# Fitting a minibinder to a cytoplasmic protein

An exposed valine stands out on one helix of the target, a hydrophobic side chain among charged and polar neighbours. The target is a cytoplasmic protein, possibly a single domain of it. The 63-residue binder meets it with two helices and the loop between them.

Target sequence: MQTFMPYPDFRESALVLDRRRLGKQRVEALQVLRGLIVPGYGWRRHPAVRMWTGYEEALVRYGLEVCRVWRERGHQDSCAATLVADLAGVRPGAPVRGQRELAEAGELPPWLGDEALHRSHRSALVRKDPEVYGEVFPGEPGDLPYVWPPSDRDPGAAAG

Starting binder: MTEQDKELLEELKDFKELFLEDDDEPAPNAWKDAVKILVKSGGKKVGLTSQEEIDFLEEVENQ

None of these binders has been made or tested, so every structure and binding effect is a prediction. Each mutant carries substitutions in the binder and is compared with the incumbent, the best design so far, from which it is built.

## The hydrophobic patch and its polar surroundings

Binder Ile37 rests against target Val27, Leu30 and Gln31. Does serine in place of Ile37 reduce binding?

Prediction: Yes, sharply, and the starting design remains the incumbent. The mutant has no reliable modelled placement. Serine is probably too small and polar to cover this hydrophobic patch.

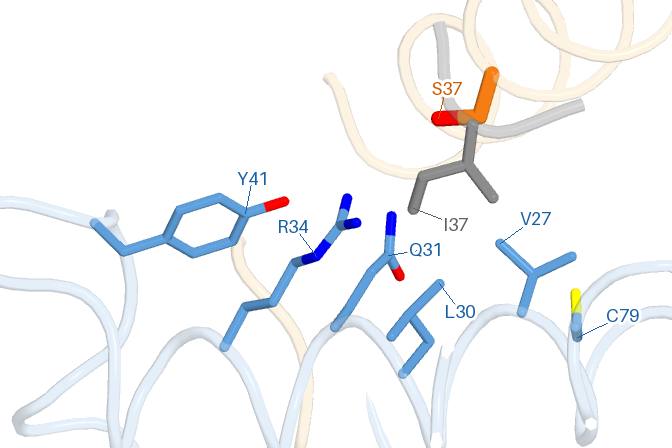
Serine (orange) in place of Ile37 (gray), overlaid on the earlier pose, with target Val27, Leu30 and Gln31 in blue. These views use one predicted model apiece and draw its polar contacts as dashes; the description keeps to bonds found in a majority of the models.

Binder Asp22 forms salt bridges with target Lys24 and Lys128, while Asp33 hydrogen-bonds to target Gln31 and Tyr41 and lies against Trp43. Any binding penalty from asparagine in place of both aspartates?

Prediction: Yes, a heavy one. No convincing complex emerges. Asparagine keeps the shape but removes the charge, so lost electrostatic attraction is a likely cause, though neither substitution can be singled out.

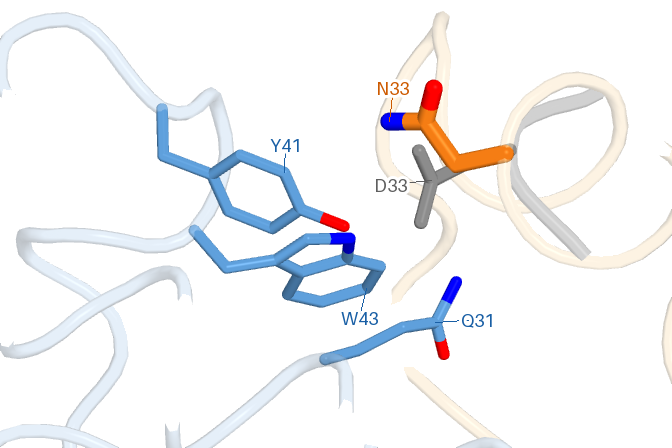
Asparagine in place of Asp33, with target Gln31, Tyr41 and Trp43.

Binder Phe15 lies over target Gly23 and Lys24. Can you tell if isoleucine in its place compromises binding?

Prediction: It doesn't; it strengthens it, and this mutant becomes the incumbent. Ile15 keeps the contact with target Lys24. A compact, branched side chain may fit against the helix more easily than a ring.

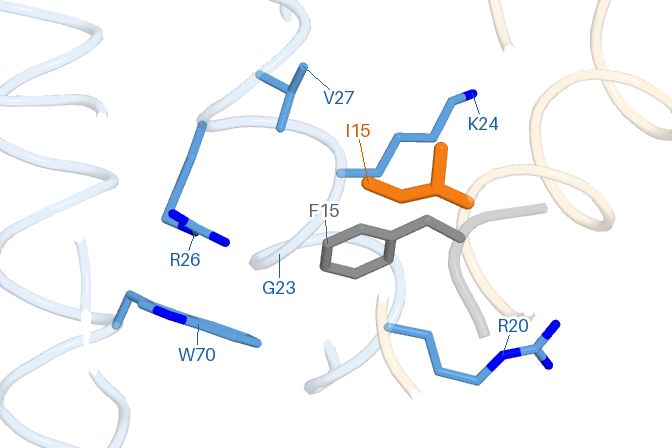
Isoleucine in place of Phe15, with target Gly23, Lys24 and Val27.

Does valine in place of Ile37, which still meets target Val27, Leu30 and Gln31, reduce binding?

Prediction: No, binding holds about level, and the incumbent stays. Val37 touches only target Leu30. Unlike serine, it presumably retains enough hydrophobic surface.

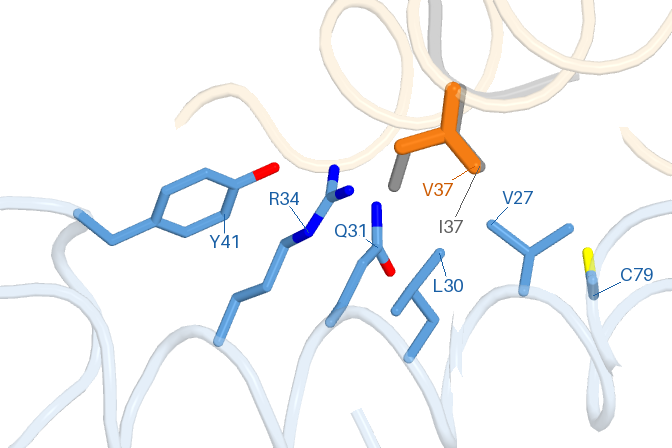
Valine in place of Ile37, with target Val27, Leu30 and Gln31.

## The first helix and the acidic loop

Binder Gln4 grazes target Gln76, and Glu25 leans on target His46. Any binding penalty from asparagine in place of Gln4 together with tyrosine in place of Glu25?

Prediction: None, and no bonus either, so neither is kept. Asn4 settles against target Gln76, while Tyr25 meets target His46, Pro47 and Trp148 and hydrogen-bonds through its backbone to that histidine. The added contacts bring no evident reward.

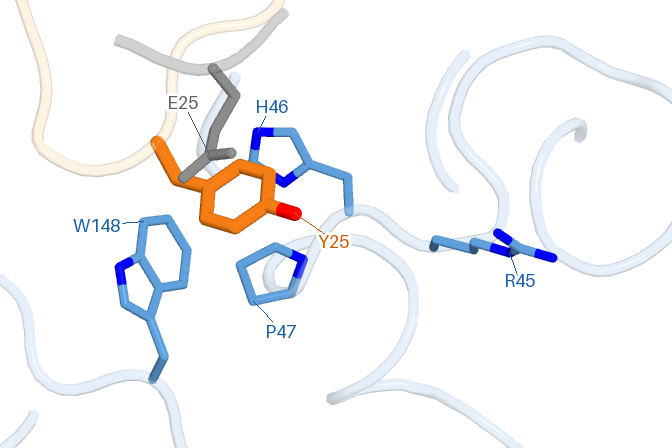
Tyrosine in place of Glu25, with target His46, Pro47 and Trp148.

Binder Glu10 has no steady partner, whereas Asp22 pairs with target Arg21, Lys24 and Lys128. Can you tell if tryptophan in place of both Glu10 and Asp22 compromises binding?

Prediction: Yes, severely, and both are discarded. The binder cannot be placed with confidence. A bulky neutral ring probably suits the basic cluster poorly, although the substitution at position 10 may contribute.

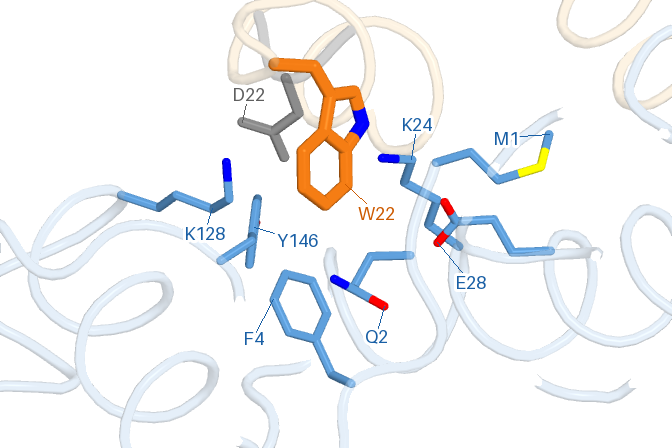
Tryptophan in place of Asp22, overlaid on the earlier pose, with target Lys24, Glu28 and Lys128.

Binder Phe19 sits against target Lys24 and Glu28. Does tyrosine in place of Phe19 reduce binding?

Prediction: No, it increases it, giving a new incumbent. The ring lies on target Lys24 and Val27, and Tyr19 hydrogen-bonds to target Gln31. The added hydroxyl plausibly anchors the ring.

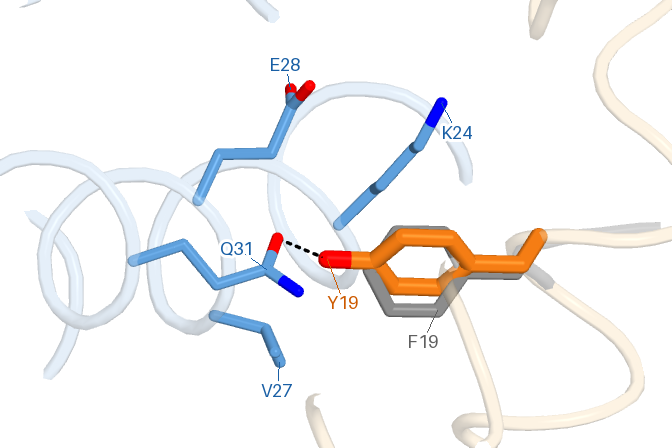
Tyrosine in place of Phe19, both shown in the new pose, with target Lys24, Val27 and Gln31.

Binder Asp24 makes a salt bridge with target Lys128. Any binding penalty from phenylalanine in its place?

Prediction: Yes, a penalty, so Asp24 stays. Phe24 only brushes target His46, and the binder shifts. Contacts gained along its first helix apparently fail to repay the lost charge pair.

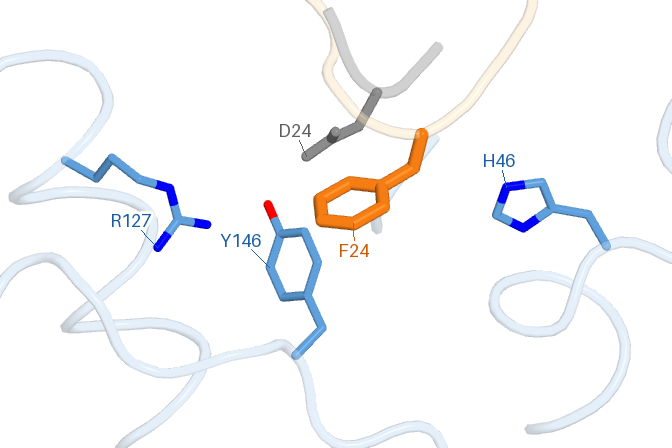
Phenylalanine in place of Asp24, both shown in the new pose, with target His46, Arg127 and Tyr146.

Binder Ile15 now rests on target Val27, and Glu21 pairs with target Arg20. Would you say tryptophan in place of both Ile15 and Glu21 compromises binding?

Prediction: Yes, badly, and the incumbent stands. No dependable arrangement is found. Crowding at position 15, loss of the salt bridge, or both could be responsible.

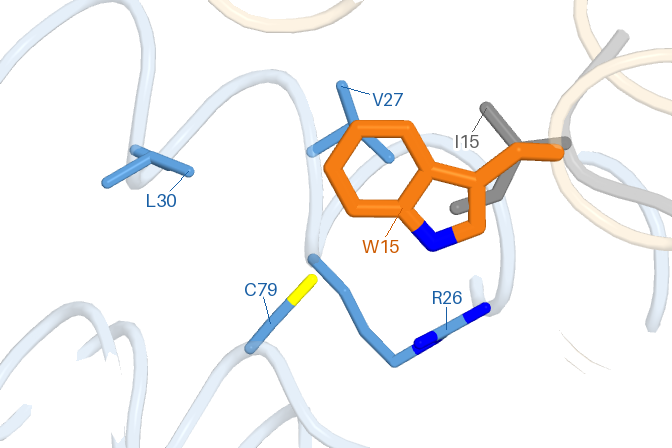
Tryptophan in place of Ile15, with target Arg26, Val27 and Leu30.

Binder Leu8 just reaches target Ser78, and Ala27 skims target Trp43. Does phenylalanine in place of Leu8, with methionine in place of Ala27, reduce binding?

Prediction: No, it increases it, and both carry forward. Phe8 now presses on target Ser78, and Met27 on target Trp43. The larger side chains seem to close gaps, but their separate shares are unknown.

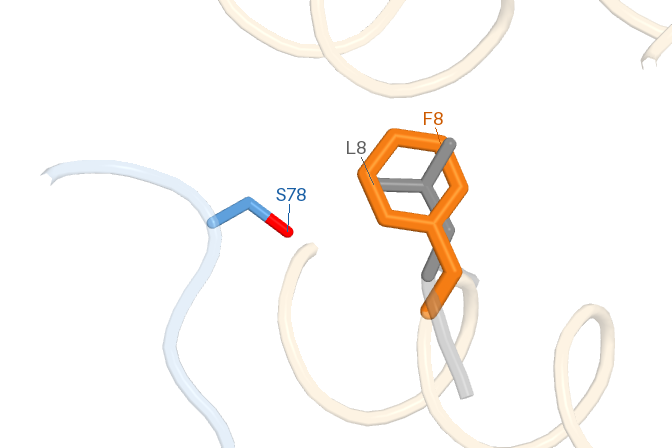
Phenylalanine in place of Leu8, with target Ser78.

Binder Glu7 grazes target Gln76. Binder Glu11 forms a salt bridge with target Arg26, hydrogen-bonds to Ser78 and lies against the like-charged Asp77. Any binding penalty from tyrosine in place of Glu7 plus glutamine in place of Glu11?

Prediction: Yes, a large one, and neither is kept. The binder shifts, with Tyr7 hydrogen-bonding to target His75 and Gln11 scarcely reaching target Trp70. The lost salt bridge is a plausible cause, though this mutant does not isolate it.

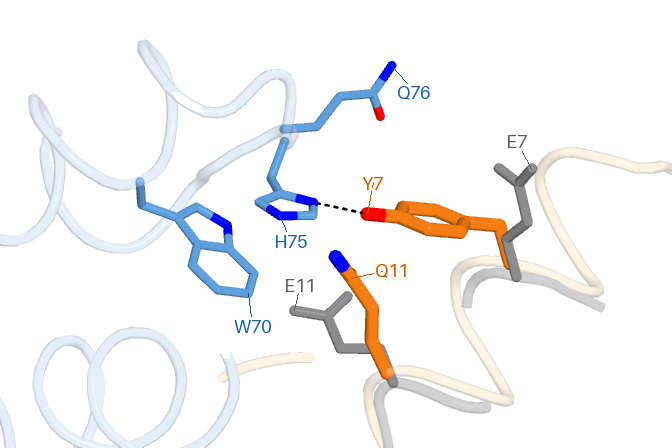
Tyrosine in place of Glu7 and glutamine in place of Glu11, shown in the new pose, with target Trp70, His75 and Gln76.

Binder Tyr19 covers target Lys24, Val27 and Gln31, hydrogen-bonding to the last. Can you tell if phenylalanine in place of Tyr19 compromises binding?

Prediction: Yes, greatly, so tyrosine stays. The ring still meets target Lys24 and Val27 but loses Gln31. Together with the earlier opposite substitution, this points to the hydroxyl's hydrogen bond.

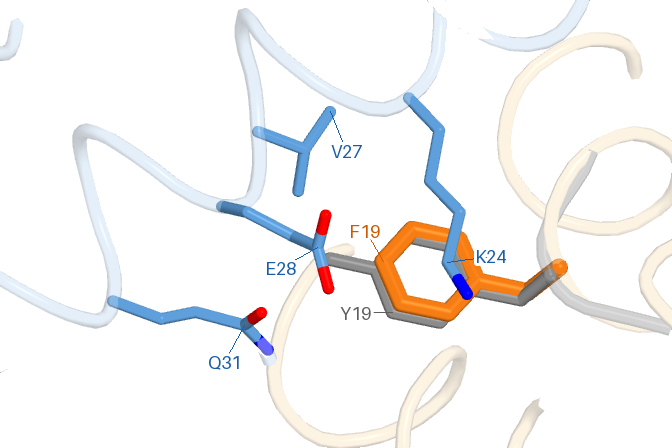
Phenylalanine in place of Tyr19, with target Lys24, Val27 and Gln31.

Binder Ile15 contacts target Val27. Does valine in place of Ile15 reduce binding?

Prediction: Yes, steeply, and Ile15 remains. Val15 hardly reaches target Arg26 and Val27, and the binder moves. Since phenylalanine also trails isoleucine, this position appears to need a close match in size and shape.

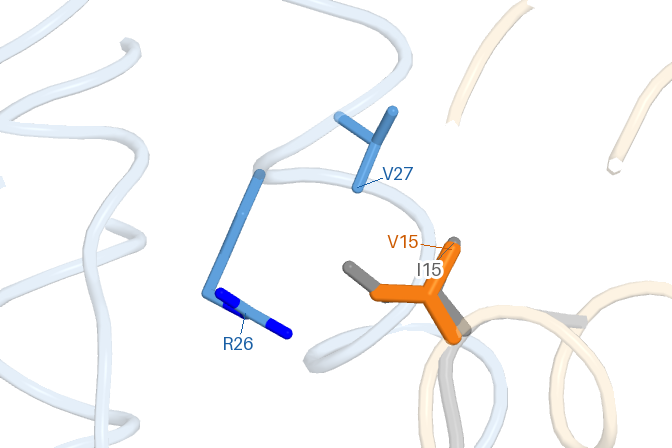
Valine in place of Ile15, with target Arg26 and Val27.

Binder Asp14 pairs with target Arg19. Any binding penalty from alanine in its place?

Prediction: Yes, a penalty, and Asp14 is retained. Ala14 has no lasting target contact and the binder shifts, suggesting that the salt bridge helps position the first helix.

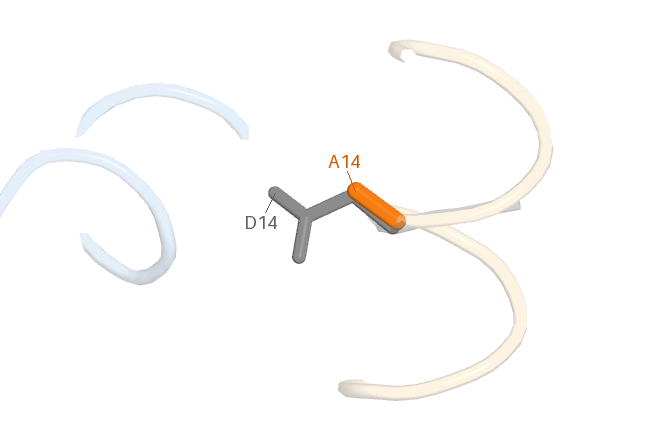
Alanine in place of Asp14, both shown in the new pose, with no target residue near enough to draw.

Binder Asp22 makes salt bridges with target Lys24 and Lys128. Would you say proline in place of Asp22 compromises binding?

Prediction: Yes, severely, leaving the incumbent unchanged. In a shifted complex, Pro22 merely brushes target Lys128. Proline may distort the loop, but all the mutants at this position lose the negative charge, a likely common cause.

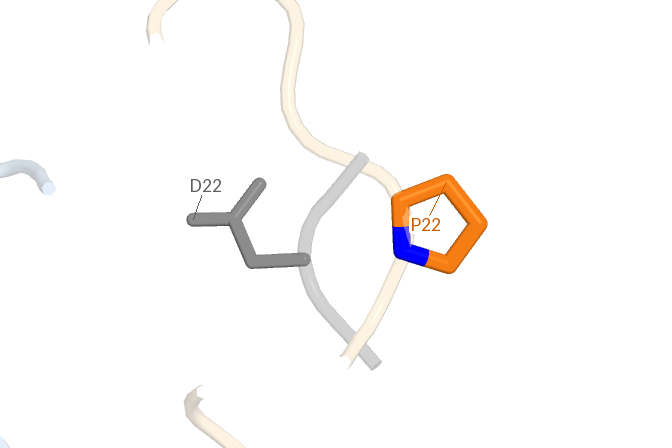
Proline in place of Asp22, both shown in the new pose, with no target residue near enough to draw.

## The second helix and the adjoining loop

Binder Gly42 has no steady contact with the target. Does tyrosine in place of Gly42 reduce binding?

Prediction: No, it increases it, and this mutant takes over as incumbent. The Tyr42 backbone hydrogen-bonds to target Ser78. The binder resettles, bringing Glu11 against target Trp70 and Ile15 against target Gly23 and Lys24, while Phe8 leaves target Ser78. The ring has no evident partner, so replacing a flexible glycine may help by steadying the helix.

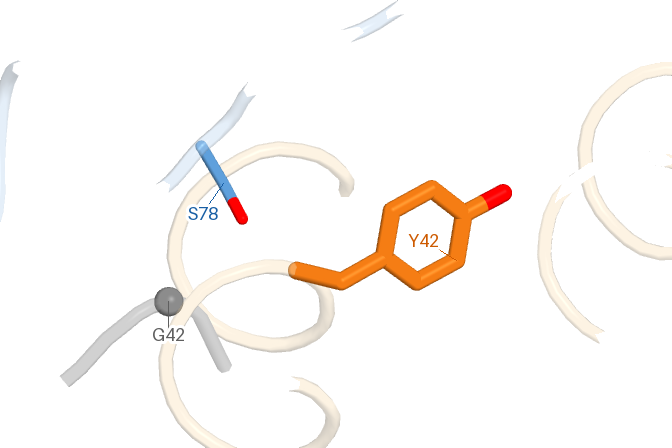
Tyrosine in place of Gly42, with target Ser78.

Binder Ile37 now lies against target Val27 and Arg34. Any binding penalty from arginine in its place?

Prediction: Yes, a severe one, so Ile37 stays. The mutant finds no trustworthy placement. Like serine, arginine probably suits the hydrophobic patch poorly, and target Arg34 may also repel it.

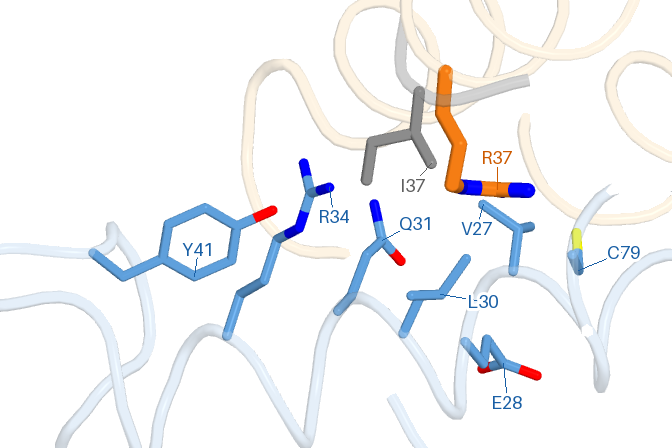
Arginine in place of Ile37, overlaid on the earlier pose, with target Val27, Leu30 and Arg34.

Binder Asp24 pairs with target Lys128 and hydrogen-bonds to target Tyr146. Can you tell if tyrosine in place of Asp24 compromises binding?

Prediction: Yes, greatly, and it is dropped. Tyr24 spreads over target His46, Pro47, Tyr146 and Trp148 but gives up the salt bridge. As with phenylalanine, a ring seems a poor exchange for the charge.

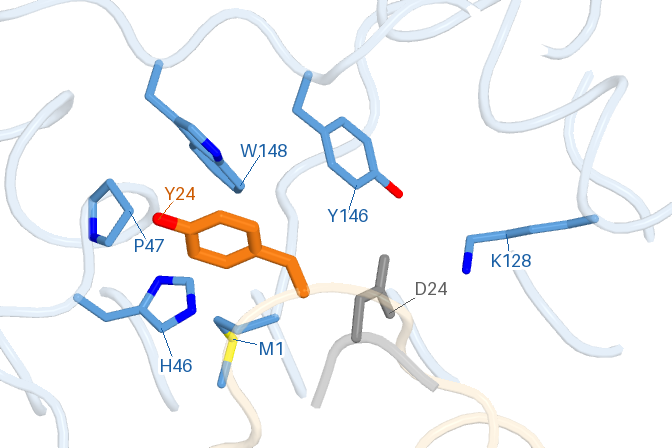
Tyrosine in place of Asp24, with target His46, Lys128, Tyr146 and Trp148.

Binder Lys45 runs along target Gln76 and Ser78 and hydrogen-bonds to the backbone of target Asp77. Does threonine in place of Lys45 reduce binding?

Prediction: No, binding roughly holds, and the incumbent keeps Lys45. Thr45 hydrogen-bonds to target Ser78, perhaps trading one polar contact for a comparable one.

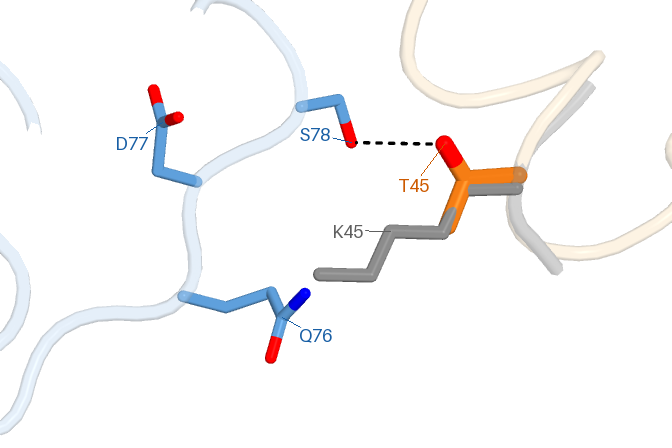
Threonine in place of Lys45, with target Gln76, Asp77 and Ser78.

## The whole interface

The best design has phenylalanine in place of Leu8, isoleucine in place of Phe15, methionine in place of Ala27, and tyrosine in place of both Phe19 and Gly42. Its interface is modelled with confidence, and its predicted binding is far better than the starting design's.

Final binder: MTEQDKEFLEELKDIKELYLEDDDEPMPNAWKDAVKILVKSYGKKVGLTSQEEIDFLEEVENQ

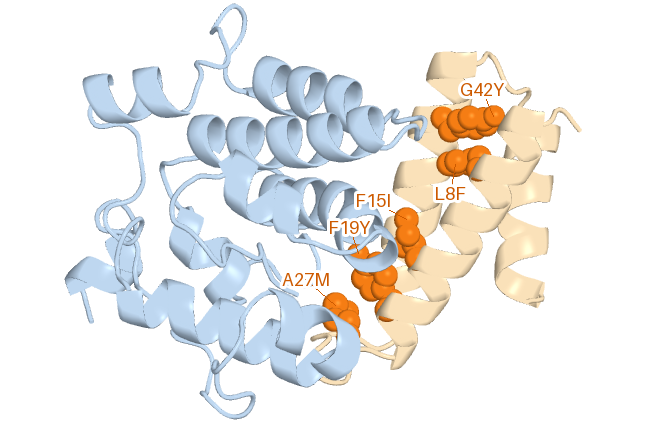
The final complex, with the target pale blue, the binder pale orange and side chains that differ from the start as orange spheres.

Along the target helix bearing Lys24 and Val27, the predictions favor well-fitted hydrophobic side chains: isoleucine at binder position 15, and isoleucine or valine at 37. At binder position 19 they favor tyrosine, which adds a hydrogen bond to target Gln31.

Around that core they favor acids facing the target's basic residues: binder Asp14 against target Arg19, Asp22 against target Arg21, Lys24 and Lys128, and Asp24 against target Lys128. Binder Glu11, opposite target Arg26, probably belongs with them. Binder Tyr42 is favored over glycine, and Phe8 and Met27 are favored as a pair, while positions 4, 25 and 45 tolerate the substitutions tried.

The predictions argue against polar or charged residues at binder position 37, against a smaller or bulkier side chain at 15, against removing the hydroxyl at 19, and against trading the aspartates at 14, 22 and 24 for neutral residues, even ones that touch more of the target.